# Reading a minibinder interface on a Catenovulum Hpt protein

The target, Hpt protein from Catenovulum (possibly one domain of it): MSDVPVYDPNVLTSLIGDDQQSIQEYKSEFLKQCVPSLREIAAAFNKNDKTAVKEAAHYLKTSAKAVGALRCANRLQAIEDSALAEQRAELKQHITQLQTDIRDLKKEFR

The starting binder, 65 residues long: NPTKTLRVKAKNEKDEIVEVDVTVLDYDEEDEHLVGKGEIDGKTYMFVLTLKEVESGEEANPLLQ

Modelled complex:
Amino acid sequence: MSDVPVYDPNVLTSLIGDDQQSIQEYKSEFLKQCVPSLREIAAAFNKNDKTAVKEAAHYLKTSAKAVGALRCANRLQAIEDSALAEQRAELKQHITQLQTDIRDLKKEFR
Amino acid sequence: NPTKTLRVKAKNEKDEIVEVDVTVLDYDEEDEHLVGKGEIDGKTYMFVLTLKEVESGEEANPLLQ
Repeated sequence: MSDVPVYDPNVLTSLIGDDQQSIQEYKSEFLKQCVPSLREIAAAFNKNDKTAVKEAAHYLKTSAKAVGALRCANRLQAIEDSALAEQRAELKQHITQLQTDIRDLKKEFR
Repeated sequence: NPTKTLRVKAKNEKDEIVEVDVTVLDYDEEDEHLVGKGEIDGKTYMFVLTLKEVESGEEANPLLQ
């Protein structure tokens, strides 16, 4: 497992201050995007469309970085890299693991 | 640890409805969704399904969602 932390709360507080209601709203919005993005990534994977996989992963990665979801962001980078390198077995493994990383993020968000 | 499988309706590449045995690779209890895999016409597809979709019996489209 990577040394990358699951969540860095300082990212959000550095961007928006420490208003807990605002912080919870940003966390909630990111989590709402996770399932639709995971579906889009899987659909692109099923089509063998490496550009679509990379673009869908990049979209969620931008949001992951903004909320401090560092392990998710690192996983999404690995999804982009595996897609562009056409490494389907590794790509499939990263897509499955992304759900585990999101679940670990939710534990940290508490 | 037992492998869990779900029988789902899915659209194939011809937009026809087929029944697929989806092997659950990971299940998220809080968000009530799963990641799984199944074969359609000899090709492996990844499925991302919510529990509500599974319970409703609505067909999945692994190429569009």

The site is mostly helical. One stretch of the target contributes Val35, Leu38, Arg39, Phe45, Asn46 and Lys47, and another runs from Lys92 through Ile95, Thr96 and Gln99 to Arg103, Lys106 and the loop residue Arg110. The binder meets it with strands 2 to 4, its loops and a helix.

Nothing here is measured: every structure and outcome is a computed prediction. Mutations are always in the binder, and each step is compared with the current lead, initially the starting design.

## Step 1: Tyr27→Leu, Asp28→Gly, Leu34→Ile, Leu63→Ile

After these four mutations, predicted binding deteriorates. The variant has no reliable docking position. In the lead, Asp28 forms a salt bridge with target Lys106, and Leu63 rests against target Asn46 and Lys47, while Tyr27 and Leu34 only graze the site. Glycine cannot keep that bridge and may loosen strand 2, but no single mutation can be blamed.

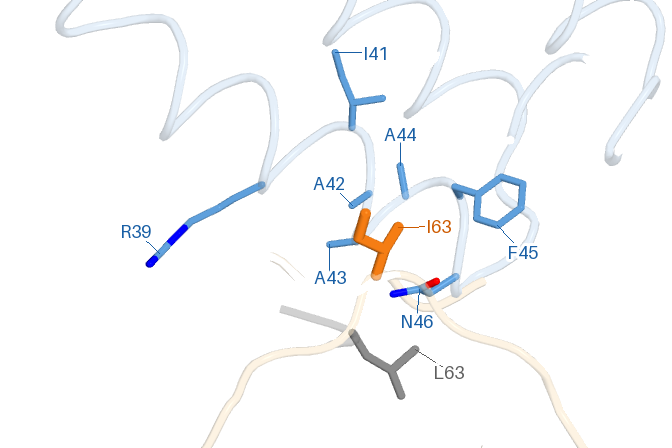
Leu63→Ile laid onto the earlier pose near target Ala43, Phe45 and Asn46, with the old side chain gray, the new one orange and target residues blue. The close-ups each come from a single predicted structure, whose polar contacts are dashed; the description keeps to bonds found in a majority of the models.

## Step 2: Thr50→Arg

As far as binding goes, Thr50→Arg is predicted to be detrimental. Thr50, on strand 4, just brushes target Arg39, and the variant yields no convincing complex. Repulsion between arginines is a tempting explanation, but there is no pose to confirm it.

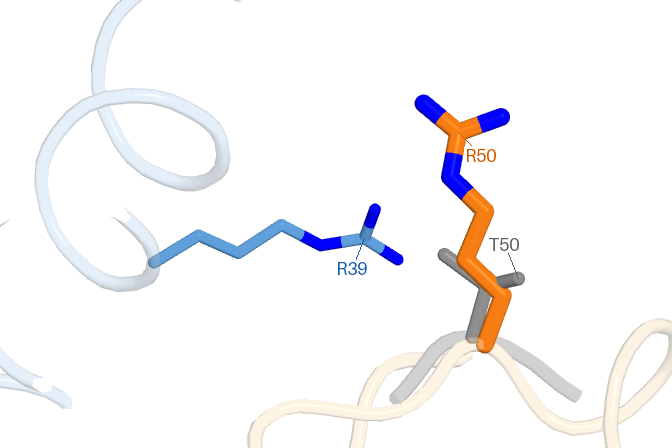
Thr50→Arg laid onto the earlier pose, with target Arg39.

## Step 3: Met46→Leu

Met46→Leu versus the current lead: about equivalent in predicted binding. Both side chains sit on strand 4 against target Phe45, Lys92 and Ile95, with a backbone hydrogen bond to target Asn46. Either seems long and nonpolar enough for this patch. The lead keeps methionine.

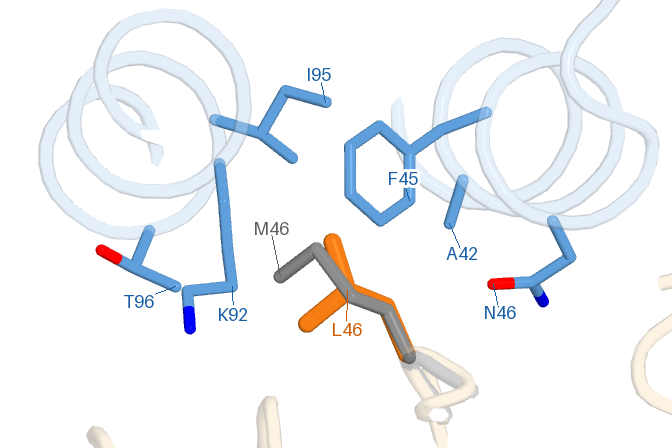
Met46→Leu with target Phe45, Asn46, Lys92 and Ile95.

## Step 4: Leu63→Phe

Binding after Leu63→Phe is expected to be much the same. This loop position still lies against target Asn46 and Lys47 but loses its backbone hydrogen bond to Lys47. Elsewhere, binder Lys37 is no longer close to the like charge of target Lys92. These changes may offset each other, and the mutation is not kept.

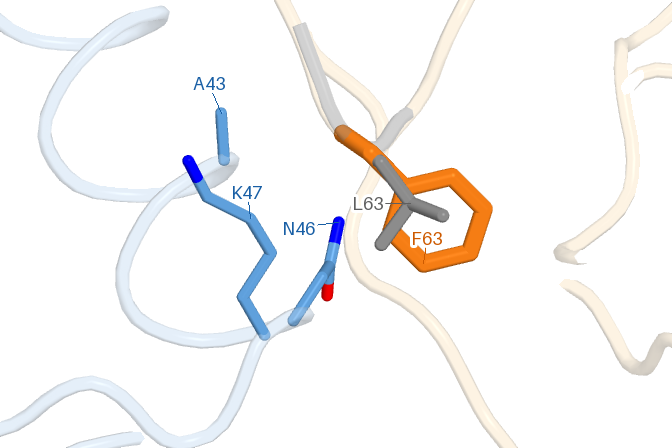
Leu63→Phe with target Ala43, Asn46 and Lys47.

## Step 5: Gln65→Met

With Gln65→Met, modelled binding is compromised. The terminal glutamine only skims target Arg39, Glu40 and Ala43, yet the variant cannot be placed with confidence. A polar residue may suit these charged surroundings better, though such faint contacts explain little.

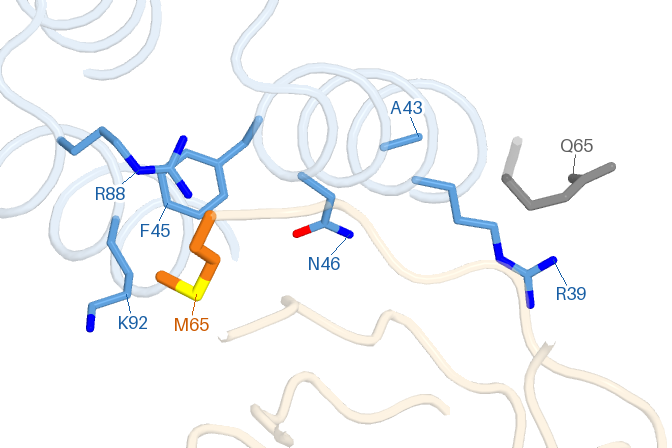
Gln65→Met laid onto the earlier pose, with target Arg39, Ala43 and Phe45.

## Step 6: Leu34→Gly

Introduced into the current lead, Leu34→Gly produces a predicted loss in binding. Leu34 hardly reaches target Gln99, but without it no dependable pose emerges. Glycine is a poor strand former, so it may unsettle strand 3, where binder His33 and Val35 both contact the target.

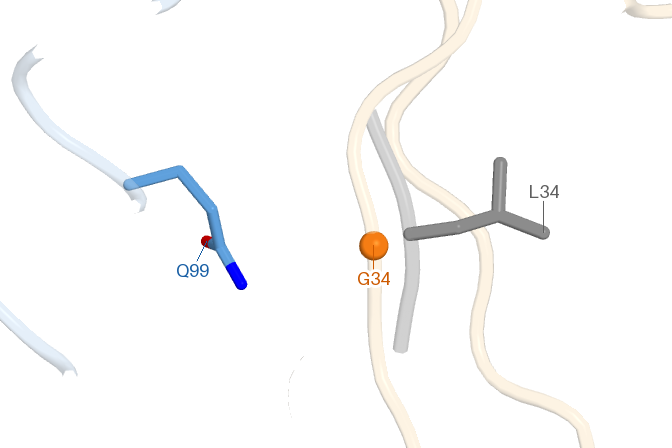
Leu34→Gly with target Gln99.

## Step 7: Thr44→Tyr

After Thr44→Tyr, computed binding declines. Thr44 makes only glancing contact with target Asn46, and the variant's placement is uncertain. The contacts do not explain this, although a bulky ring might disturb strand 4. The starting design remains the lead.

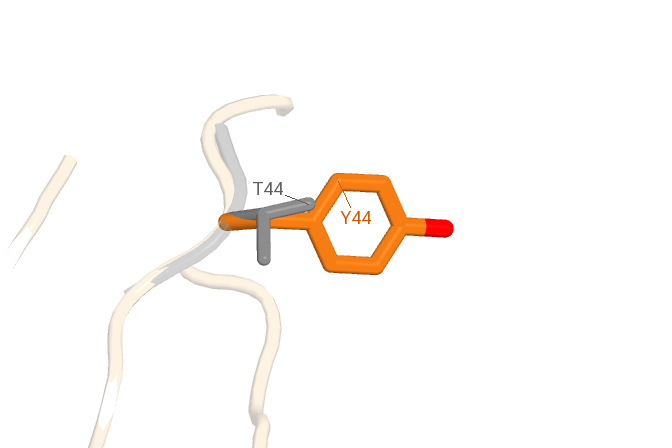
Thr44→Tyr laid onto the earlier pose, with no target residue close enough to draw.

## Step 8: His33→Ile, Met46→Leu, Thr50→Arg, Leu64→Lys

For predicted binding, this combination is strongly beneficial, and it becomes the current lead. Like histidine, Ile33 lies against target Val35 and Gln99, but its hydrogen bond to Gln99 now comes from the backbone. Leu46 keeps methionine's contacts, Arg50 sits near the like charge of target Arg39, and position 64 still only grazes target Ala43.

The neighbors adjust too. Binder Asp28 gains a salt bridge with target Arg103 and takes over from Asp26 in packing against Gln99, while binder Val35 reaches target Thr96.

A nonpolar, strand-favoring isoleucine may seat the sheet better, but neither it nor Lys64 is tested alone. Since Leu46 alone is neutral and Arg50 alone is unfavorable, the gain cannot be read off those single mutations.

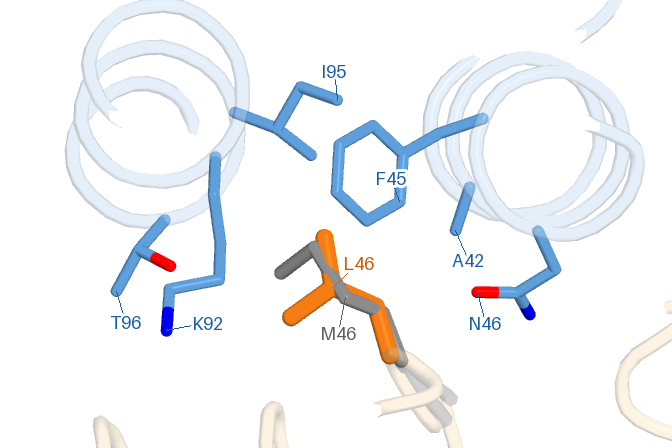
Met46→Leu with target Phe45, Asn46, Lys92 and Ile95.

## Step 9: Leu63→Phe

Leu63→Phe versus the current lead: stronger predicted binding, so it is carried forward. As in step 4, the ring rests on target Asn46 and Lys47, and the backbone hydrogen bond to Lys47 goes. The contacts do not reveal why the outcome differs, but the broader side chain may fit better alongside the step 8 mutations.

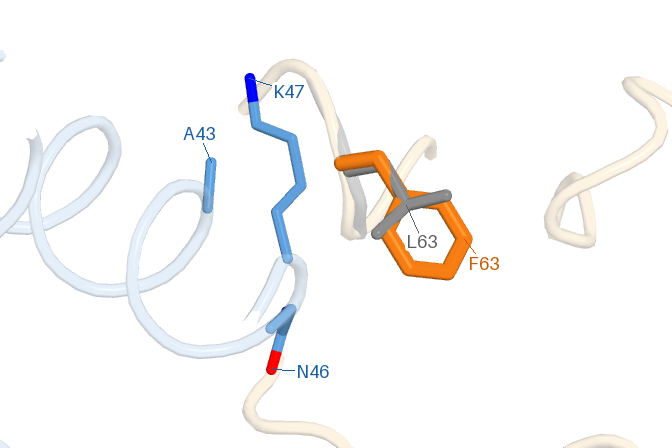
Leu63→Phe with target Ala43, Asn46 and Lys47.

## Step 10: Asp28→Glu, Ile33→Val, Lys64→Glu, Gln65→Lys

Binding after these mutations is predicted to be about the same, and the lead stands. Glu28 keeps the salt bridge to target Lys106 but merely packs against Arg103. Val33 preserves isoleucine's contacts, and Glu64 remains peripheral. Lys65 lies against target Arg39 and Glu40, without the backbone hydrogen bond that Gln65 makes to Arg39 in the lead.

Meanwhile, binder Asp26 adds hydrogen bonds to target Gln99 and Thr100, and binder Val48 adds a backbone one to Arg39. Gains and losses plausibly cancel.

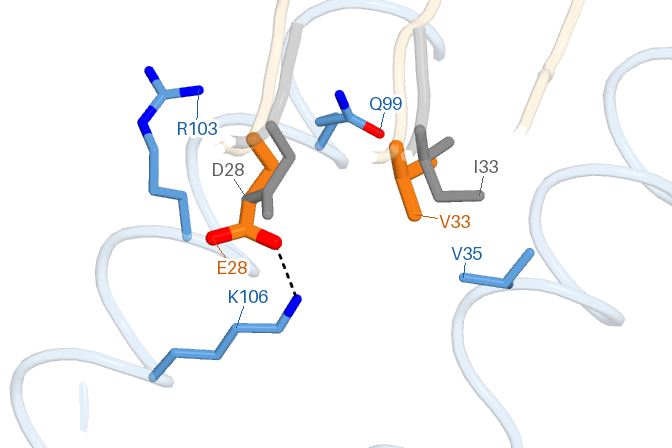
Asp28→Glu and Ile33→Val with target Val35, Gln99, Arg103 and Lys106.

## Step 11: Glu30→Arg

Making Glu30→Arg is expected to compromise binding severely. The loop's salt bridge with target Arg110 becomes a meeting of positive charges. Binder Asp28 also loses its bridge to target Arg103 and its packing on Gln99. New hydrogen bonds from binder Asp26 and Tyr27 evidently do not compensate, which suggests this basic end of the site needs an acidic partner.

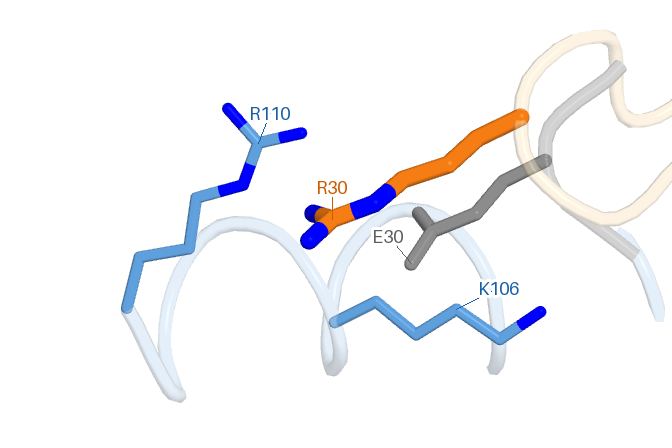
Glu30→Arg with target Lys106 and Arg110.

## Step 12: Leu46→Thr

In the current lead, Leu46→Thr produces a large predicted loss in binding. Leucine covers target Phe45, Ile95 and part of Lys92, whereas the threonine variant has no trustworthy pose. Given that methionine also works, threonine is probably too short and polar to fill this spot.

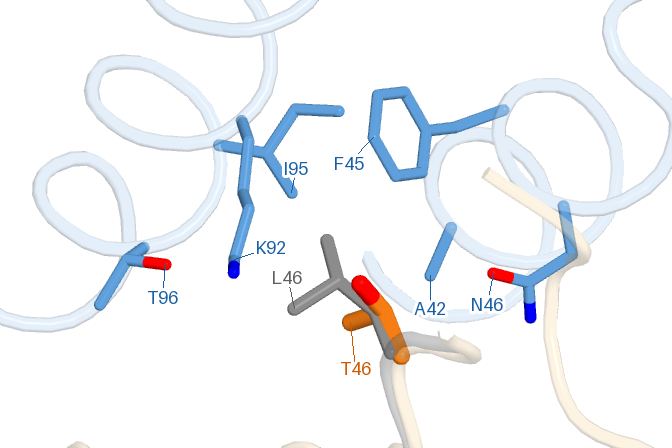
Leu46→Thr laid onto the earlier pose, with target Phe45, Lys92 and Ile95.

## Step 13: Tyr27→Leu

After Tyr27→Leu, predicted binding remains comparable. Both residues make only marginal contact with target Gln99 and Arg103, so the aromatic ring seems to add little at the interface. The lead retains tyrosine.

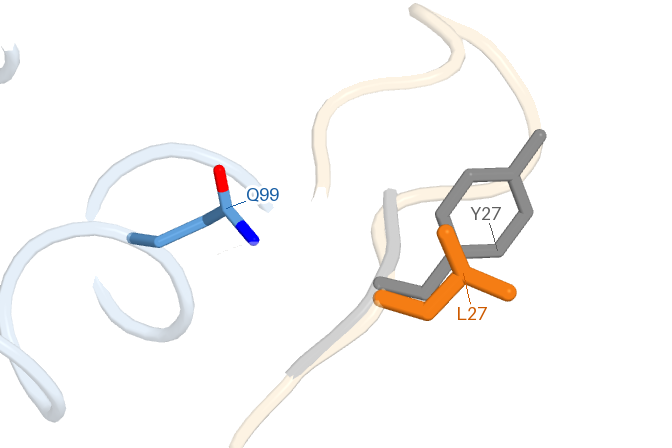
Tyr27→Leu with target Gln99.

## Step 14: Asp26→Leu, Asp31→Ala, Arg50→Ala, Gln65→Leu

Together, these mutations are highly detrimental to modelled binding. No credible complex results. In the lead, Asp26 hydrogen-bonds to target Gln99 and pairs with Arg103, Asp31 pairs with Lys106, and Gln65 holds Arg39. Removing Arg50 should relieve a like-charge contact with Arg39, but losing the acids probably outweighs that. The individual effects cannot be separated.

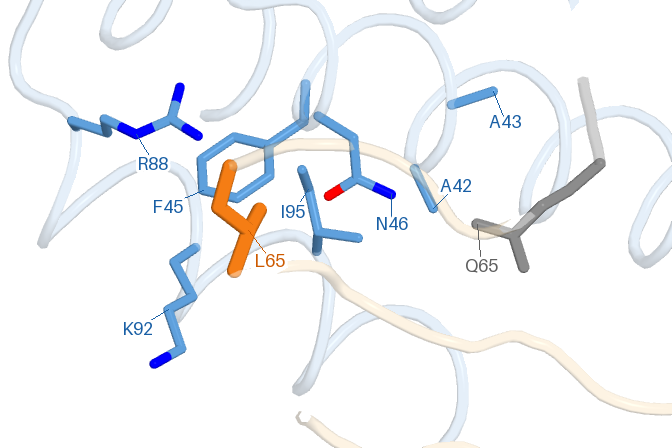
Gln65→Leu laid onto the earlier pose, with target Ala43, Phe45 and Asn46.

## Step 15: Leu25→Lys, Tyr27→Pro, Asp28→Glu, Glu30→Asn

This set versus the current lead: far weaker predicted binding. The binder adopts a different pose, in which none of these positions holds a steady contact. Gone are Leu25's packing on target Thr96, Asp28's bridges to Arg103 and Lys106, and Glu30's bridge to Arg110. Proline may distort strand 2, and the shift toward positive charge may suit this basic surface poorly, but neither effect is isolated.

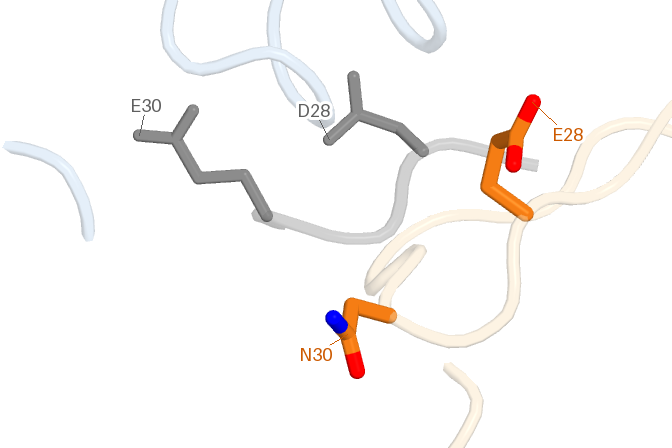
Asp28→Glu and Glu30→Asn, with the old binder laid onto the new pose and no target residue close enough to draw.

## Step 16: Lys37→Glu

Binding after Lys37→Glu is predicted to be much stronger, and this variant takes the lead. On strand 3, Lys37 sits close to target Lys92, whereas glutamate forms a salt bridge with it. Turning repulsion into attraction is the likely source of the gain.

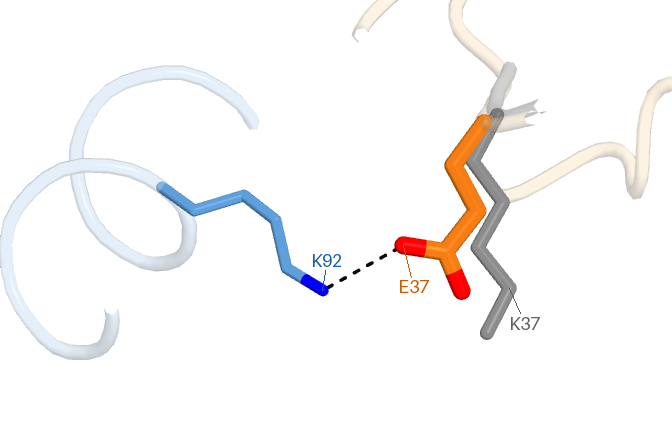
Lys37→Glu with target Lys92.

## The resulting design and what the target wants

The best design overall comes from step 16: NPTKTLRVKAKNEKDEIVEVDVTVLDYDEEDEILVGEGEIDGKTYLFVLRLKEVESGEEANPFKQ

It carries His33→Ile, Lys37→Glu, Met46→Leu, Thr50→Arg, Leu63→Phe and Leu64→Lys. Its interface is modelled with confidence, and its predicted binding is far better than that of the starting design.

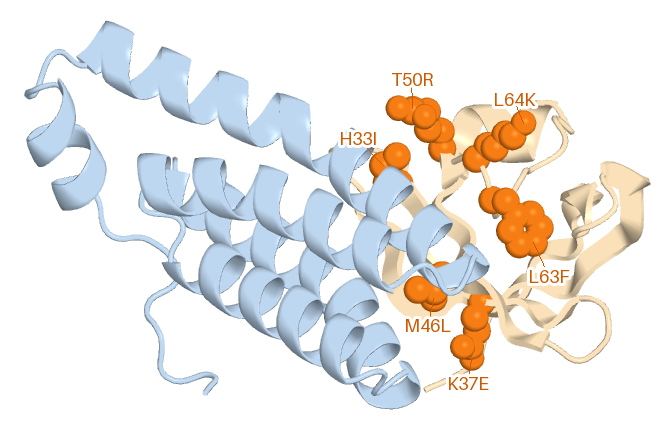
The whole final complex, with the target pale blue, the binder pale orange and side chains that differ from the start as orange spheres.

The predictions favor acids facing the target's basic residues. Single mutations support Glu37 opposite target Lys92 and Glu30 opposite Arg110. Binder Asp26, Asp28 and Asp31 complete the network with target Arg103 and Lys106, and binder Glu53 pairs with Arg39.

They also favor nonpolar packing: leucine or methionine at binder position 46 against target Phe45 and Ile95, and phenylalanine at 63 against target Asn46 and Lys47, at least in the later background. Binder Leu25, Ile33, Val35 and Val48 supply further packing, though none is tested alone.

The things to avoid are positive charge at binder positions 30 and 37, a small polar residue at 46, and stripping acids from strand 2 and the adjoining loop. Light contact does not make a position free to change: Leu27 is tolerated, but Gly34, Tyr44 and Met65 each lower predicted binding in the starting design.